# Replacing Side Chains on the Helical Face of a Mite Terpene Synthase

The target is a terpene synthase from the mite *Leptotrombidium deliense*, possibly one domain of it. The site is a chemical mixture: nonpolar side chains and tryptophan rings lie beside tyrosines, arginines and asparagines, mostly on helices. A binder must bury greasy surface here without leaving polar groups unsatisfied. The binder is a 91-residue helical minibinder. Every structure below is a computed model, and every change in binding is a forecast, not a measurement.

Target sequence: MSRVPSLGEFLEYRHYTSGVDPSFNLIEIARNIFIPDSVAANVIFQRFTYLTGNIVALVNDIYSYEKEKSAGQINNLVNVMKHEYNICEQKAINKATDLVNDEIKKLLVVERIMPTFEGEMNETVQKYVDGCKTWITGNHDWGFKSGRYKVHLVQMFNNI

Starting binder sequence: DDDDDDDDDDEKEAKKIKKRLKKYVKKQFKKYEKIAKKYKGDKKVIEIVKYMIEFLKAALKFLFSMVERMYDSDSYDDDDSLDEFMIKNRN

A model of the two together, with the target as the first chain:
Amino acid sequence: MSRVPSLGEFLEYRHYTSGVDPSFNLIEIARNIFIPDSVAANVIFQRFTYLTGNIVALVNDIYSYEKEKSAGQINNLVNVMKHEYNICEQKAINKATDLVNDEIKKLLVVERIMPTFEGEMNETVQKYVDGCKTWITGNHDWGFKSGRYKVHLVQMFNNI
Amino acid sequence: DDDDDDDDDDEKEAKKIKKRLKKYVKKQFKKYEKIAKKYKGDKKVIEIVKYMIEFLKAALKFLFSMVERMYDSDSYDDDDSLDEFMIKNRN
Repeated sequence: MSRVPSLGEFLEYRHYTSGVDPSFNLIEIARNIFIPDSVAANVIFQRFTYLTGNIVALVNDIYSYEKEKSAGQINNLVNVMKHEYNICEQKAINKATDLVNDEIKKLLVVERIMPTFEGEMNETVQKYVDGCKTWITGNHDWGFKSGRYKVHLVQMFNNI
Repeated sequence: DDDDDDDDDDEKEAKKIKKRLKKYVKKQFKKYEKIAKKYKGDKKVIEIVKYMIEFLKAALKFLFSMVERMYDSDSYDDDDSLDEFMIKNRN
């Protein structure tokens, strides 16, 4: 019998499911760019990619919550928040949104400390970073248009 | 200048990128399908696989939209094909 994990257990599993490789490869393809191995191996670059995939996954959890609840899925951030804090659905959605906003703040810090790479490599990395940010903001816009939940995210991407 | 030349190049590039995205995601679906078969008695592994498949589906839908905006291309036929691709790869 599956049980609802604690928040800590859930976020630890998201670490394994956020996978740097799928997010990296998807953005590389979508932006039609090639990231050299030396850049891909950089720990700050990897951290940025990890945060991107994690944020997208958590935003997806928020916007898919009702569908996943109806299907009996328990490994969803909103459901985990409900059980962790013994709170109603709307308060759990609010807490999940706060967590996502905190992760976005971390992403922006990581962006600021990203190394400046030489020549055309730095331009390629900027295209990658822009792709990641667009993925995050577009994922939010898609969920908002569906009209399922009000989600407040840090609006820094909209001002760039 | 001929507007058709610029539009045709962007449309071809967008279709090429979308095709590469589909191929990559299909490869990932096969990877997770194999994991699900190998560990079909492990509920935690099965939940992770289900999550990753849904993540990849959502990513593909959005990245198709990103590519369309990047190249300002028509995507109506590709969008329908994407829905069929998602349905066929549900398992």

In the starting model, binder helix 1 reaches target residues such as I29 and N32, while the longer helix 2 runs from Y13 past W135 to R31. Each mutant below is compared with the best design so far, at first the starting design. A mutant predicted to bind better takes over that role; any other is set aside.

## L21F + Q28K + F55L + L63F

If L21→F, Q28→K, F55→L and L63→F were made together, would binding to the target suffer? In the binder, L21 packs against target I29 and A30, F55 against V56, A57 and W135, and L63 against L26, A30 and W135. Q28 has no steady contact.

Prediction: Yes, binding is expected to suffer badly. The model finds no trustworthy placement for the mutant, so there are no new contacts to read. Three nonpolar side chains change size or shape at once, which probably upsets the packing, but the fault cannot be pinned on one.

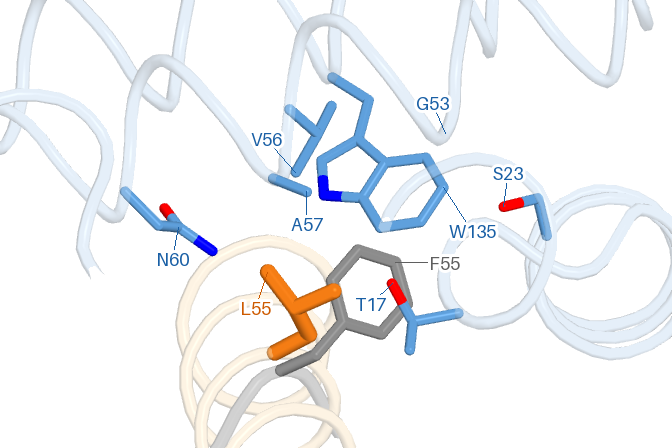
Binder F55→L, old side chain gray and new one orange, laid onto the earlier design's pose, with target residues including V56, A57 and W135 in blue. The close-ups each come from a single predicted structure, whose polar contacts are dashed; a bond that most other predictions lack is treated as absent in the text.

## E13F + L21T + E47S + K50N

Explain whether the E13→F + L21→T + E47→S + K50→N mutant gains or loses affinity compared with the best design so far. E13 hydrogen-bonds to target N32, and L21 packs on I29 and A30. E47 lies at the edge, near Q73 and N75, and K50 just reaches Q73.

Prediction: It loses affinity, by a large margin. Again the modelled complex does not settle. Threonine is smaller and more polar than leucine, and phenylalanine cannot replace glutamate's hydrogen bond through its side chain; either change may contribute, but the four are not separated.

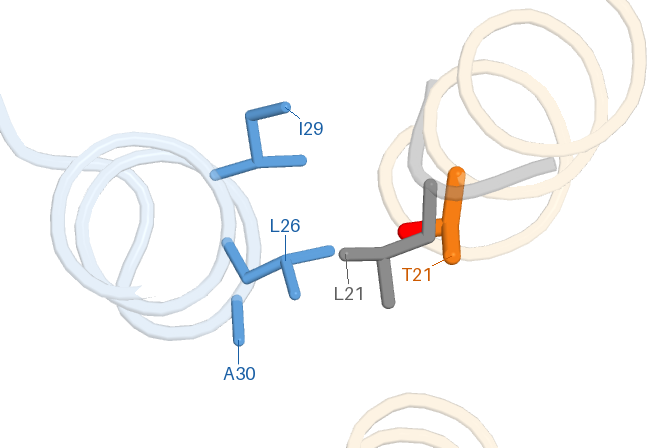
Binder L21→T laid onto the earlier design's pose, near target L26, I29 and A30.

## R20A + Y24F + L56N + L63F

hey, R20→A + Y24→F + L56→N + L63→F: good idea or bad idea for binding? R20 packs on target I29 and hydrogen-bonds to N32. Y24 packs on P22, N25, L26 and I29, with a hydrogen bond to N25. L56 grazes L26, and L63 packs on L26, A30 and W135.

Prediction: Bad idea; binding is expected to drop sharply. This mutant does get a readable pose, though a shifted one. A20 only grazes I29, and F24 keeps its packing but not the hydrogen bond. F63 holds its old partners and adds I27, while N56 sits loosely near G19, P22 and S23. Elsewhere, K44 lets go of Y13. Lost polar contacts from helix 1 are a plausible cause, though not an isolated one.

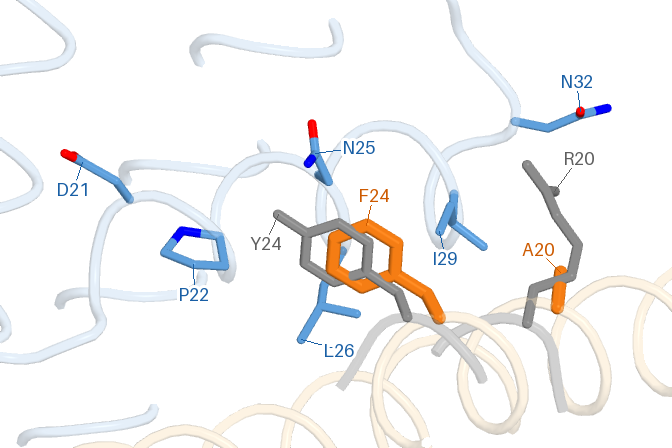
Binder Y24→F and R20→A, with target residues including N25, I29 and N32.

## M66R

Compare the M66→R mutant with the best design so far: which binds the target more tightly? M66, on helix 2, packs against target T134 and W135.

Prediction: The best design so far does, by a wide margin. With R66 the model no longer commits to a binding pose. Only one residue differs, so the predicted loss belongs to this replacement. Arginine brings a positive charge to a spot where methionine makes nonpolar contact, and burying that charge is likely costly.

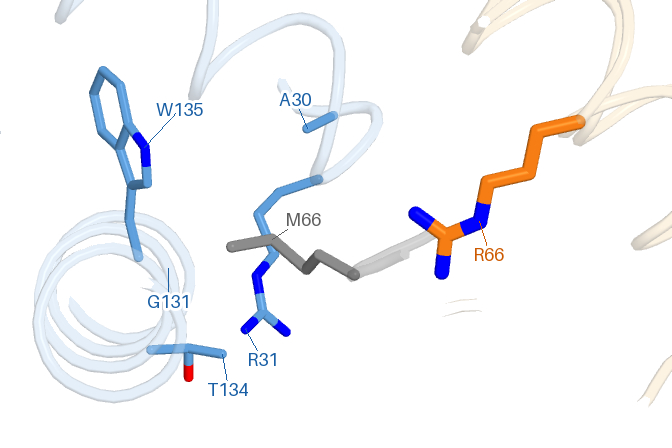
Binder M66→R laid onto the earlier design's pose, with target residues including T134 and W135.

## K50S + Y51E + F62H + L63I

If K50→S, Y51→E, F62→H and L63→I were made, would binding to the target suffer? K50 only brushes target Q73. Y51 packs on R14, T17 and A57 and hydrogen-bonds to R14. F62 packs on T134, W135 and G138, and L63 on L26, A30 and W135.

Prediction: Yes, a severe loss is expected, with no dependable pose. Two aromatic residues give way to an acid and to a more polar ring, which probably weakens the nonpolar packing. The individual shares remain unknown.

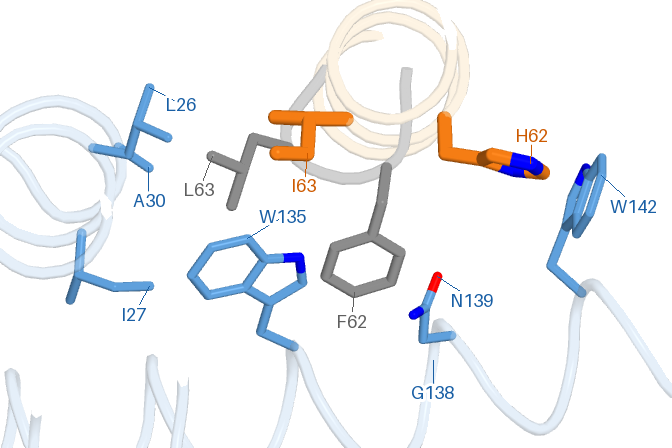
Binder F62→H and L63→I laid onto the earlier design's pose, with target residues including L26, A30, W135 and G138.

## R20G + K44H + Y51F + F55A

Explain whether the R20→G + K44→H + Y51→F + F55→A mutant gains or loses affinity. R20 contacts target I29 and N32, the latter by a hydrogen bond; K44 packs on Y13; Y51 packs on R14, T17 and A57 and hydrogen-bonds to R14; F55 packs on V56, A57 and W135.

Prediction: It loses affinity, and heavily. The model yields no reliable interface. R20→G and F55→A each strip away most of a contacting side chain, so lost contact area is the likeliest theme, shared among changes that cannot be told apart.

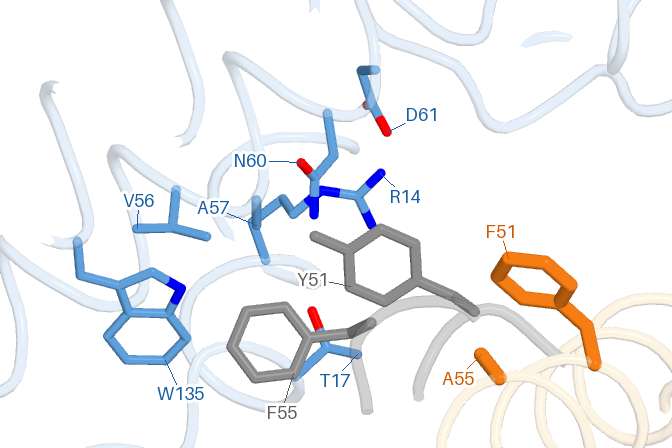
Binder F55→A and Y51→F laid onto the earlier design's pose, with target residues including R14, T17, V56, A57 and W135.

## L21Y

hey, L21→Y: good idea or bad idea for binding? L21 sits on helix 1, packed against target I29 and A30.

Prediction: Bad idea; binding is expected to fall steeply. No confident arrangement emerges, and here a single replacement is responsible. Tyrosine is bulkier than leucine and carries a polar hydroxyl, so it probably does not fit where the leucine packs.

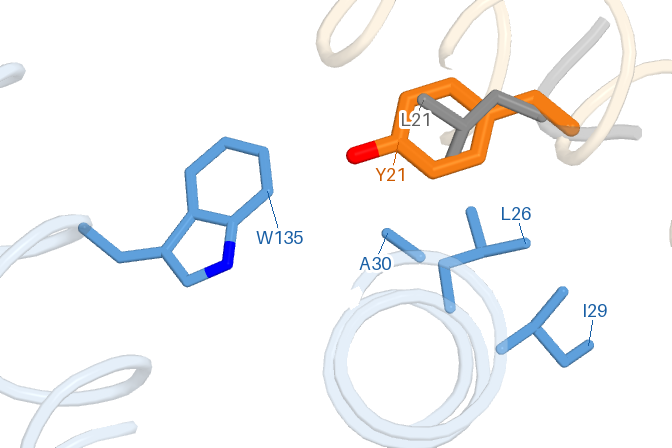
Binder L21→Y near target L26, I29, A30 and W135.

## K44E

Compare the K44→E mutant with the best design so far: which binds the target more tightly? K44, early in helix 2, packs against target Y13.

Prediction: The best design so far does, by a clear but not extreme margin. E44 makes no steady contact with the target, and the pose shifts. Y51 leaves A57, F55 leaves V56, and F62 trades T134 for W142. Glutamate is shorter than lysine and of opposite charge, which may be why the hold on Y13 goes.

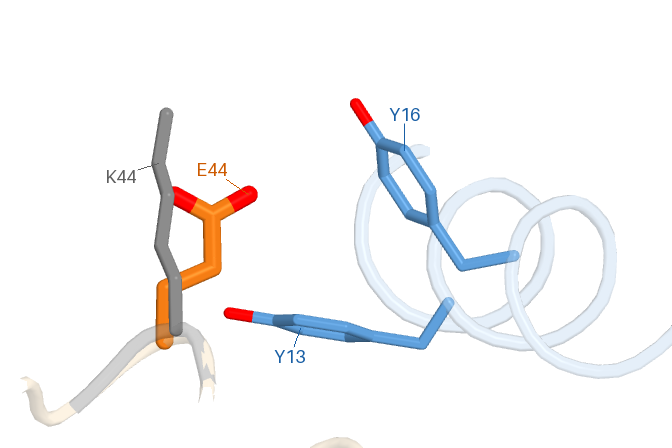
Binder K44→E near target Y13 and Y16, with the old binder laid onto the new pose.

## F62V

If F62→V were made, would binding to the target suffer? F62 packs on target T134, W135 and G138.

Prediction: No, binding is expected to improve. V62 stays on W135 and G138, gives up T134 and picks up N139 as the pose adjusts. Valine is smaller yet still nonpolar, so it probably suits this spot with less crowding. The mutant becomes the best design so far, and V62 is carried forward.

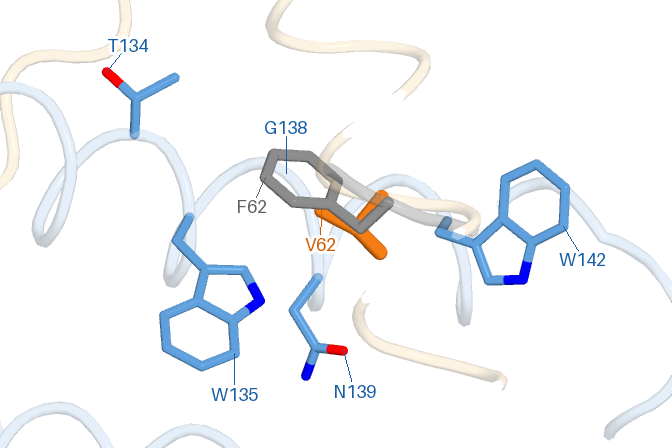
Binder F62→V, with target residues T134, W135, G138, N139 and W142.

## D7K + M52R + F85L + M86I

Explain whether the D7→K + M52→R + F85→L + M86→I mutant gains or loses affinity compared with the best design so far. M52 packs on target T17, and F85, on helix 3, packs on H140 and F157. D7 and M86 touch nothing steadily.

Prediction: It gains affinity. R52 keeps its packing on T17, and its side chain adds a hydrogen bond to the backbone of Y16. L85 loses F85's contacts, while K7 and I86 remain without steady ones. The new hydrogen bond is a reasonable explanation, but the four replacements arrive together and none can claim the credit. All four are carried forward with V62.

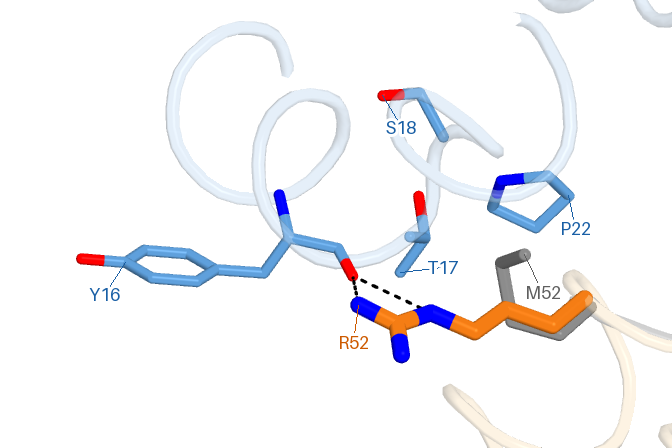
Binder M52→R, with target residues Y16, T17, S18 and P22.

## R52A + F55S + K61R + L63A

hey, R52→A + F55→S + K61→R + L63→A: good idea or bad idea for binding? R52 packs on target T17 and hydrogen-bonds to the backbone of Y16. F55 now packs on G53 as well as V56, A57 and W135. K61 grazes W142, and L63 packs on L26 and W135.

Prediction: Bad idea; a large drop is expected. A52, S55 and A63 are left with only loose contacts. R61 does pack on W142, and Y24 gains a hydrogen bond to the backbone of P22, but these do not compensate. Three side chains shrink at once, so lost packing is the probable cause, with no single culprit identified.

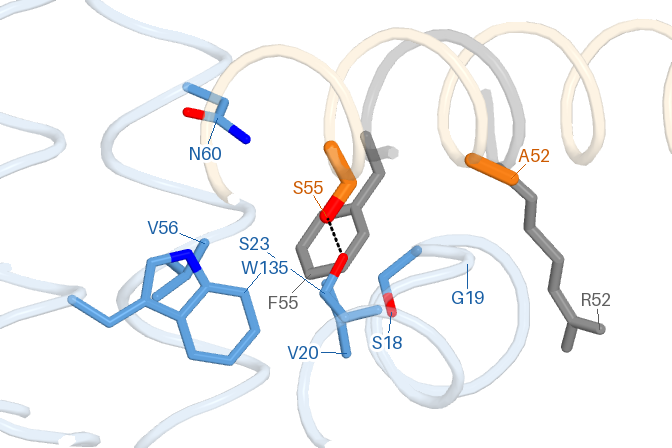
Binder F55→S and R52→A, with target residues including S18, V56, N60 and W135.

## E54D

Compare the E54→D mutant with the best design so far: which binds the target more tightly? E54 lies on helix 2 but has no steady contact with the target.

Prediction: Neither; they look equivalent. D54 makes no steady contact either. Elsewhere M66 loses W135 and K88 gains F157, with no net effect predicted. Aspartate keeps the negative charge and is only slightly shorter, a mild change at a position that does not engage the target.

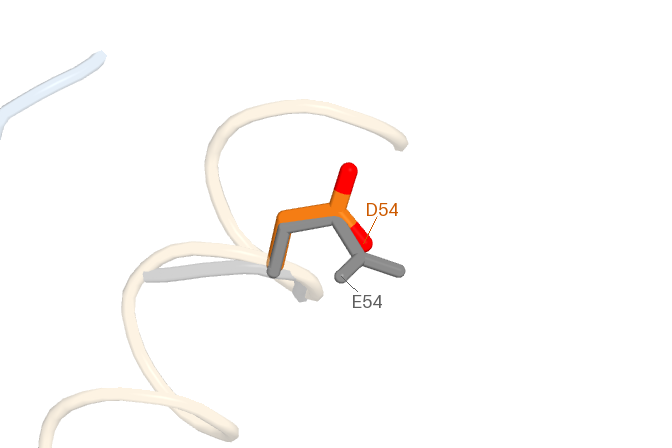
Binder E54→D, with no target residue close enough to be drawn.

## E13L + K44Q + Y51L + M66L

If E13→L, K44→Q, Y51→L and M66→L were made, would binding to the target suffer? In the current model E13 and K44 only skim target N32 and Y13. Y51 packs on R14 and T17, and M66 on T134 and W135.

Prediction: Yes, binding is expected to suffer greatly, and the pose cannot be trusted. Y51→L removes an aromatic ring and its hydroxyl, which may matter, but the contacts cannot show which replacement does the harm.

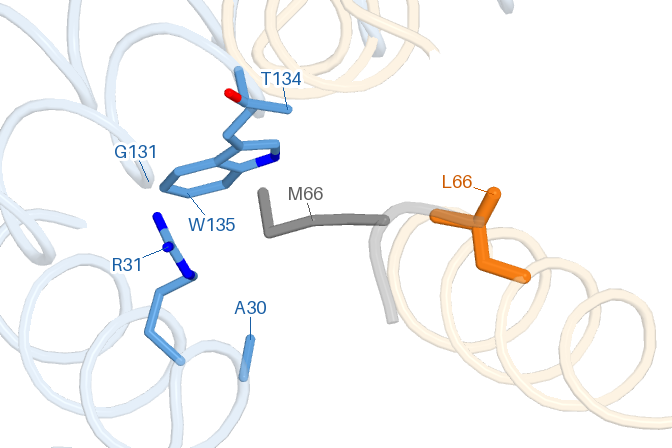
Binder M66→L laid onto the earlier design's pose, with target residues including T134 and W135.

## A58N

Explain whether the A58→N mutant gains or loses affinity. A58 comes only marginally close to target N60.

Prediction: Neither; affinity is expected to be conserved. N58 stays just as marginal beside N60, and far away I87 begins to pack on T97. Asparagine is larger and more polar, but at this loose edge it probably has little to disturb or to gain.

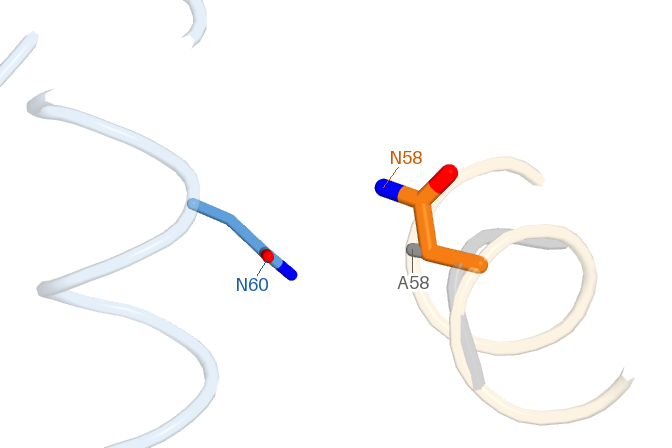
Binder A58→N beside target N60.

## Y24K + Y51L + L63M + M66F

hey, Y24→K + Y51→L + L63→M + M66→F: good idea or bad idea for binding? Y24 hydrogen-bonds to target N25 and packs on N25, L26 and I29. Y51 packs on R14 and T17, L63 on L26 and W135, and M66 on T134 and W135.

Prediction: Bad idea; binding is expected to collapse, with no settled pose. Two tyrosines disappear, one of them for a charged lysine, so lost aromatic packing is a fair suspicion. The group does not show which change weighs most.

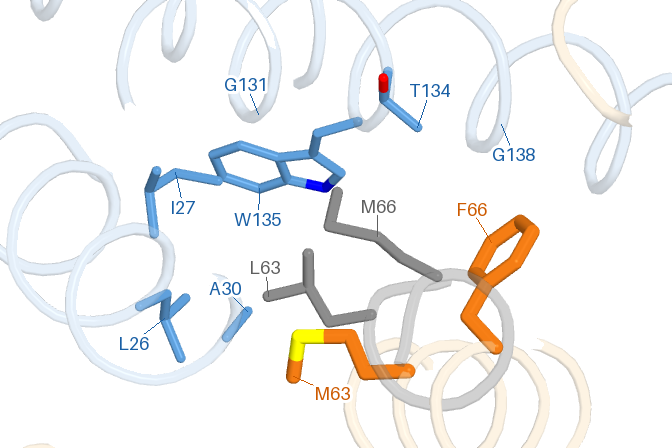
Binder L63→M and M66→F laid onto the earlier design's pose, with target residues including L26, T134 and W135.

## F55M

Compare the F55→M mutant with the best design so far: which binds the target more tightly? F55 packs on target G53, V56, A57 and W135.

Prediction: The best design so far does, by a plain margin. M55 keeps V56 and gains N60 but loses G53, A57 and W135. The pose shifts, and I17 loses N32. Methionine is nonpolar but has no ring, so it probably cannot replace the phenylalanine's broad contact.

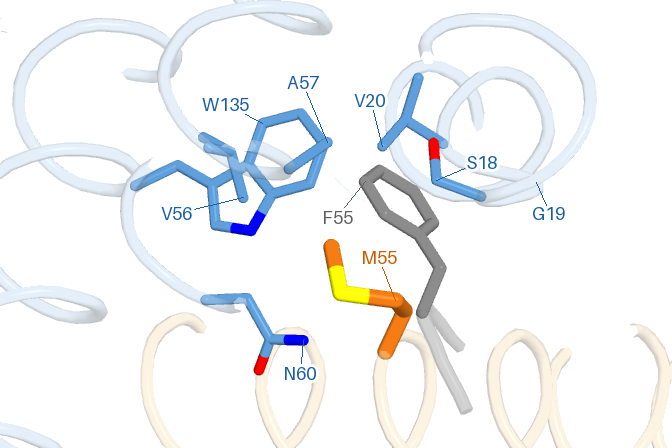
Binder F55→M, with target residues including V56, A57, N60 and W135.

## M70Q

If M70→Q were made, would binding to the target suffer? M70, farther along helix 2, packs on target R31.

Prediction: No, it is expected to hold steady. Q70 hydrogen-bonds to R31 and, through its side chain, to the backbone of A30. E47 also gains a hydrogen bond to Y13. The polar contacts probably just offset the nonpolar packing given up.

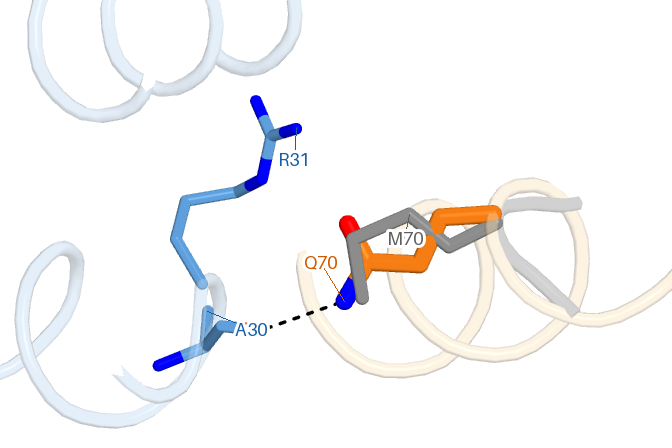
Binder M70→Q, with target residues A30 and R31.

## R20A

Explain whether the R20→A mutant gains or loses affinity compared with the best design so far. R20 packs on target I29 and hydrogen-bonds to N32.

Prediction: It loses affinity, by a large margin, and the model finds no confident pose. This time the replacement stands alone, so the loss is its own. Alanine has neither the length nor the polar group to make R20's contacts.

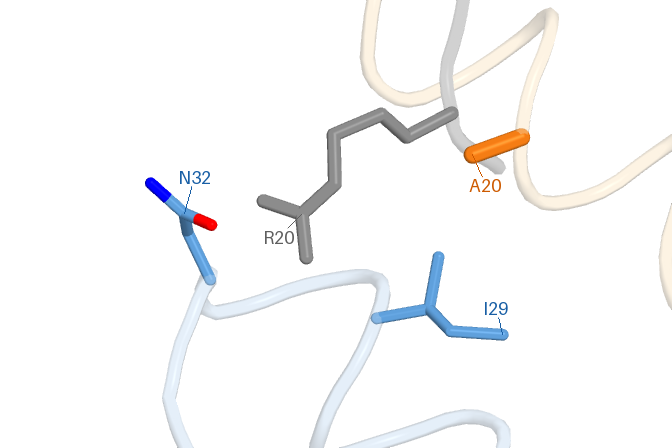
Binder R20→A near target I29 and N32.

## The best design overall

The best predicted design is the starting binder with D7→K, M52→R, F62→V, F85→L and M86→I.

Final binder sequence: DDDDDDKDDDEKEAKKIKKRLKKYVKKQFKKYEKIAKKYKGDKKVIEIVKYRIEFLKAALKVLFSMVERMYDSDSYDDDDSLDELIIKNRN

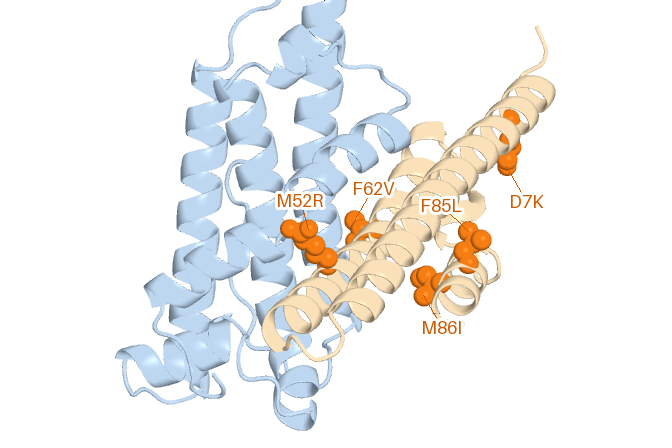
The whole final complex, target pale blue and binder pale orange, with the side chains that differ from the start as orange spheres.

## What this target wants from a binder

The predictions favor a nonpolar strip along helix 2, centered on target W135. Position 55 wants phenylalanine: methionine alone is predicted to be worse, and the groups containing leucine, alanine or serine there all fail. Position 62 prefers compact, nonpolar valine to phenylalanine. Position 66 should stay uncharged, since arginine alone is predicted to be ruinous; leucine and phenylalanine there appear only in failing groups, so methionine is the safe choice. The same caution keeps leucine at 63, where every replacement tried sits in a losing group.

Helix 1 supplies a mixed edge. Position 21 favors leucine, with tyrosine alone predicted to cost a great deal. Position 20 needs arginine, which reaches both I29 and N32. Tyrosine at 24 and at 51 looks worth keeping, though neither has been tested alone.

Around the rim, lysine at 44 is favored over glutamate. Arginine at 52 arrives with a predicted gain and offers a hydrogen bond to the backbone of Y16, but its own share is unproven. Position 70 accepts methionine or glutamine, and the mild changes at 54 and 58 appear neutral.

What to avoid, then, is charge against T134 and W135, extra bulk at 21, a shortened side chain at 20, and several simultaneous changes to the contacting residues, which the predictions punish every time and which hide the cause.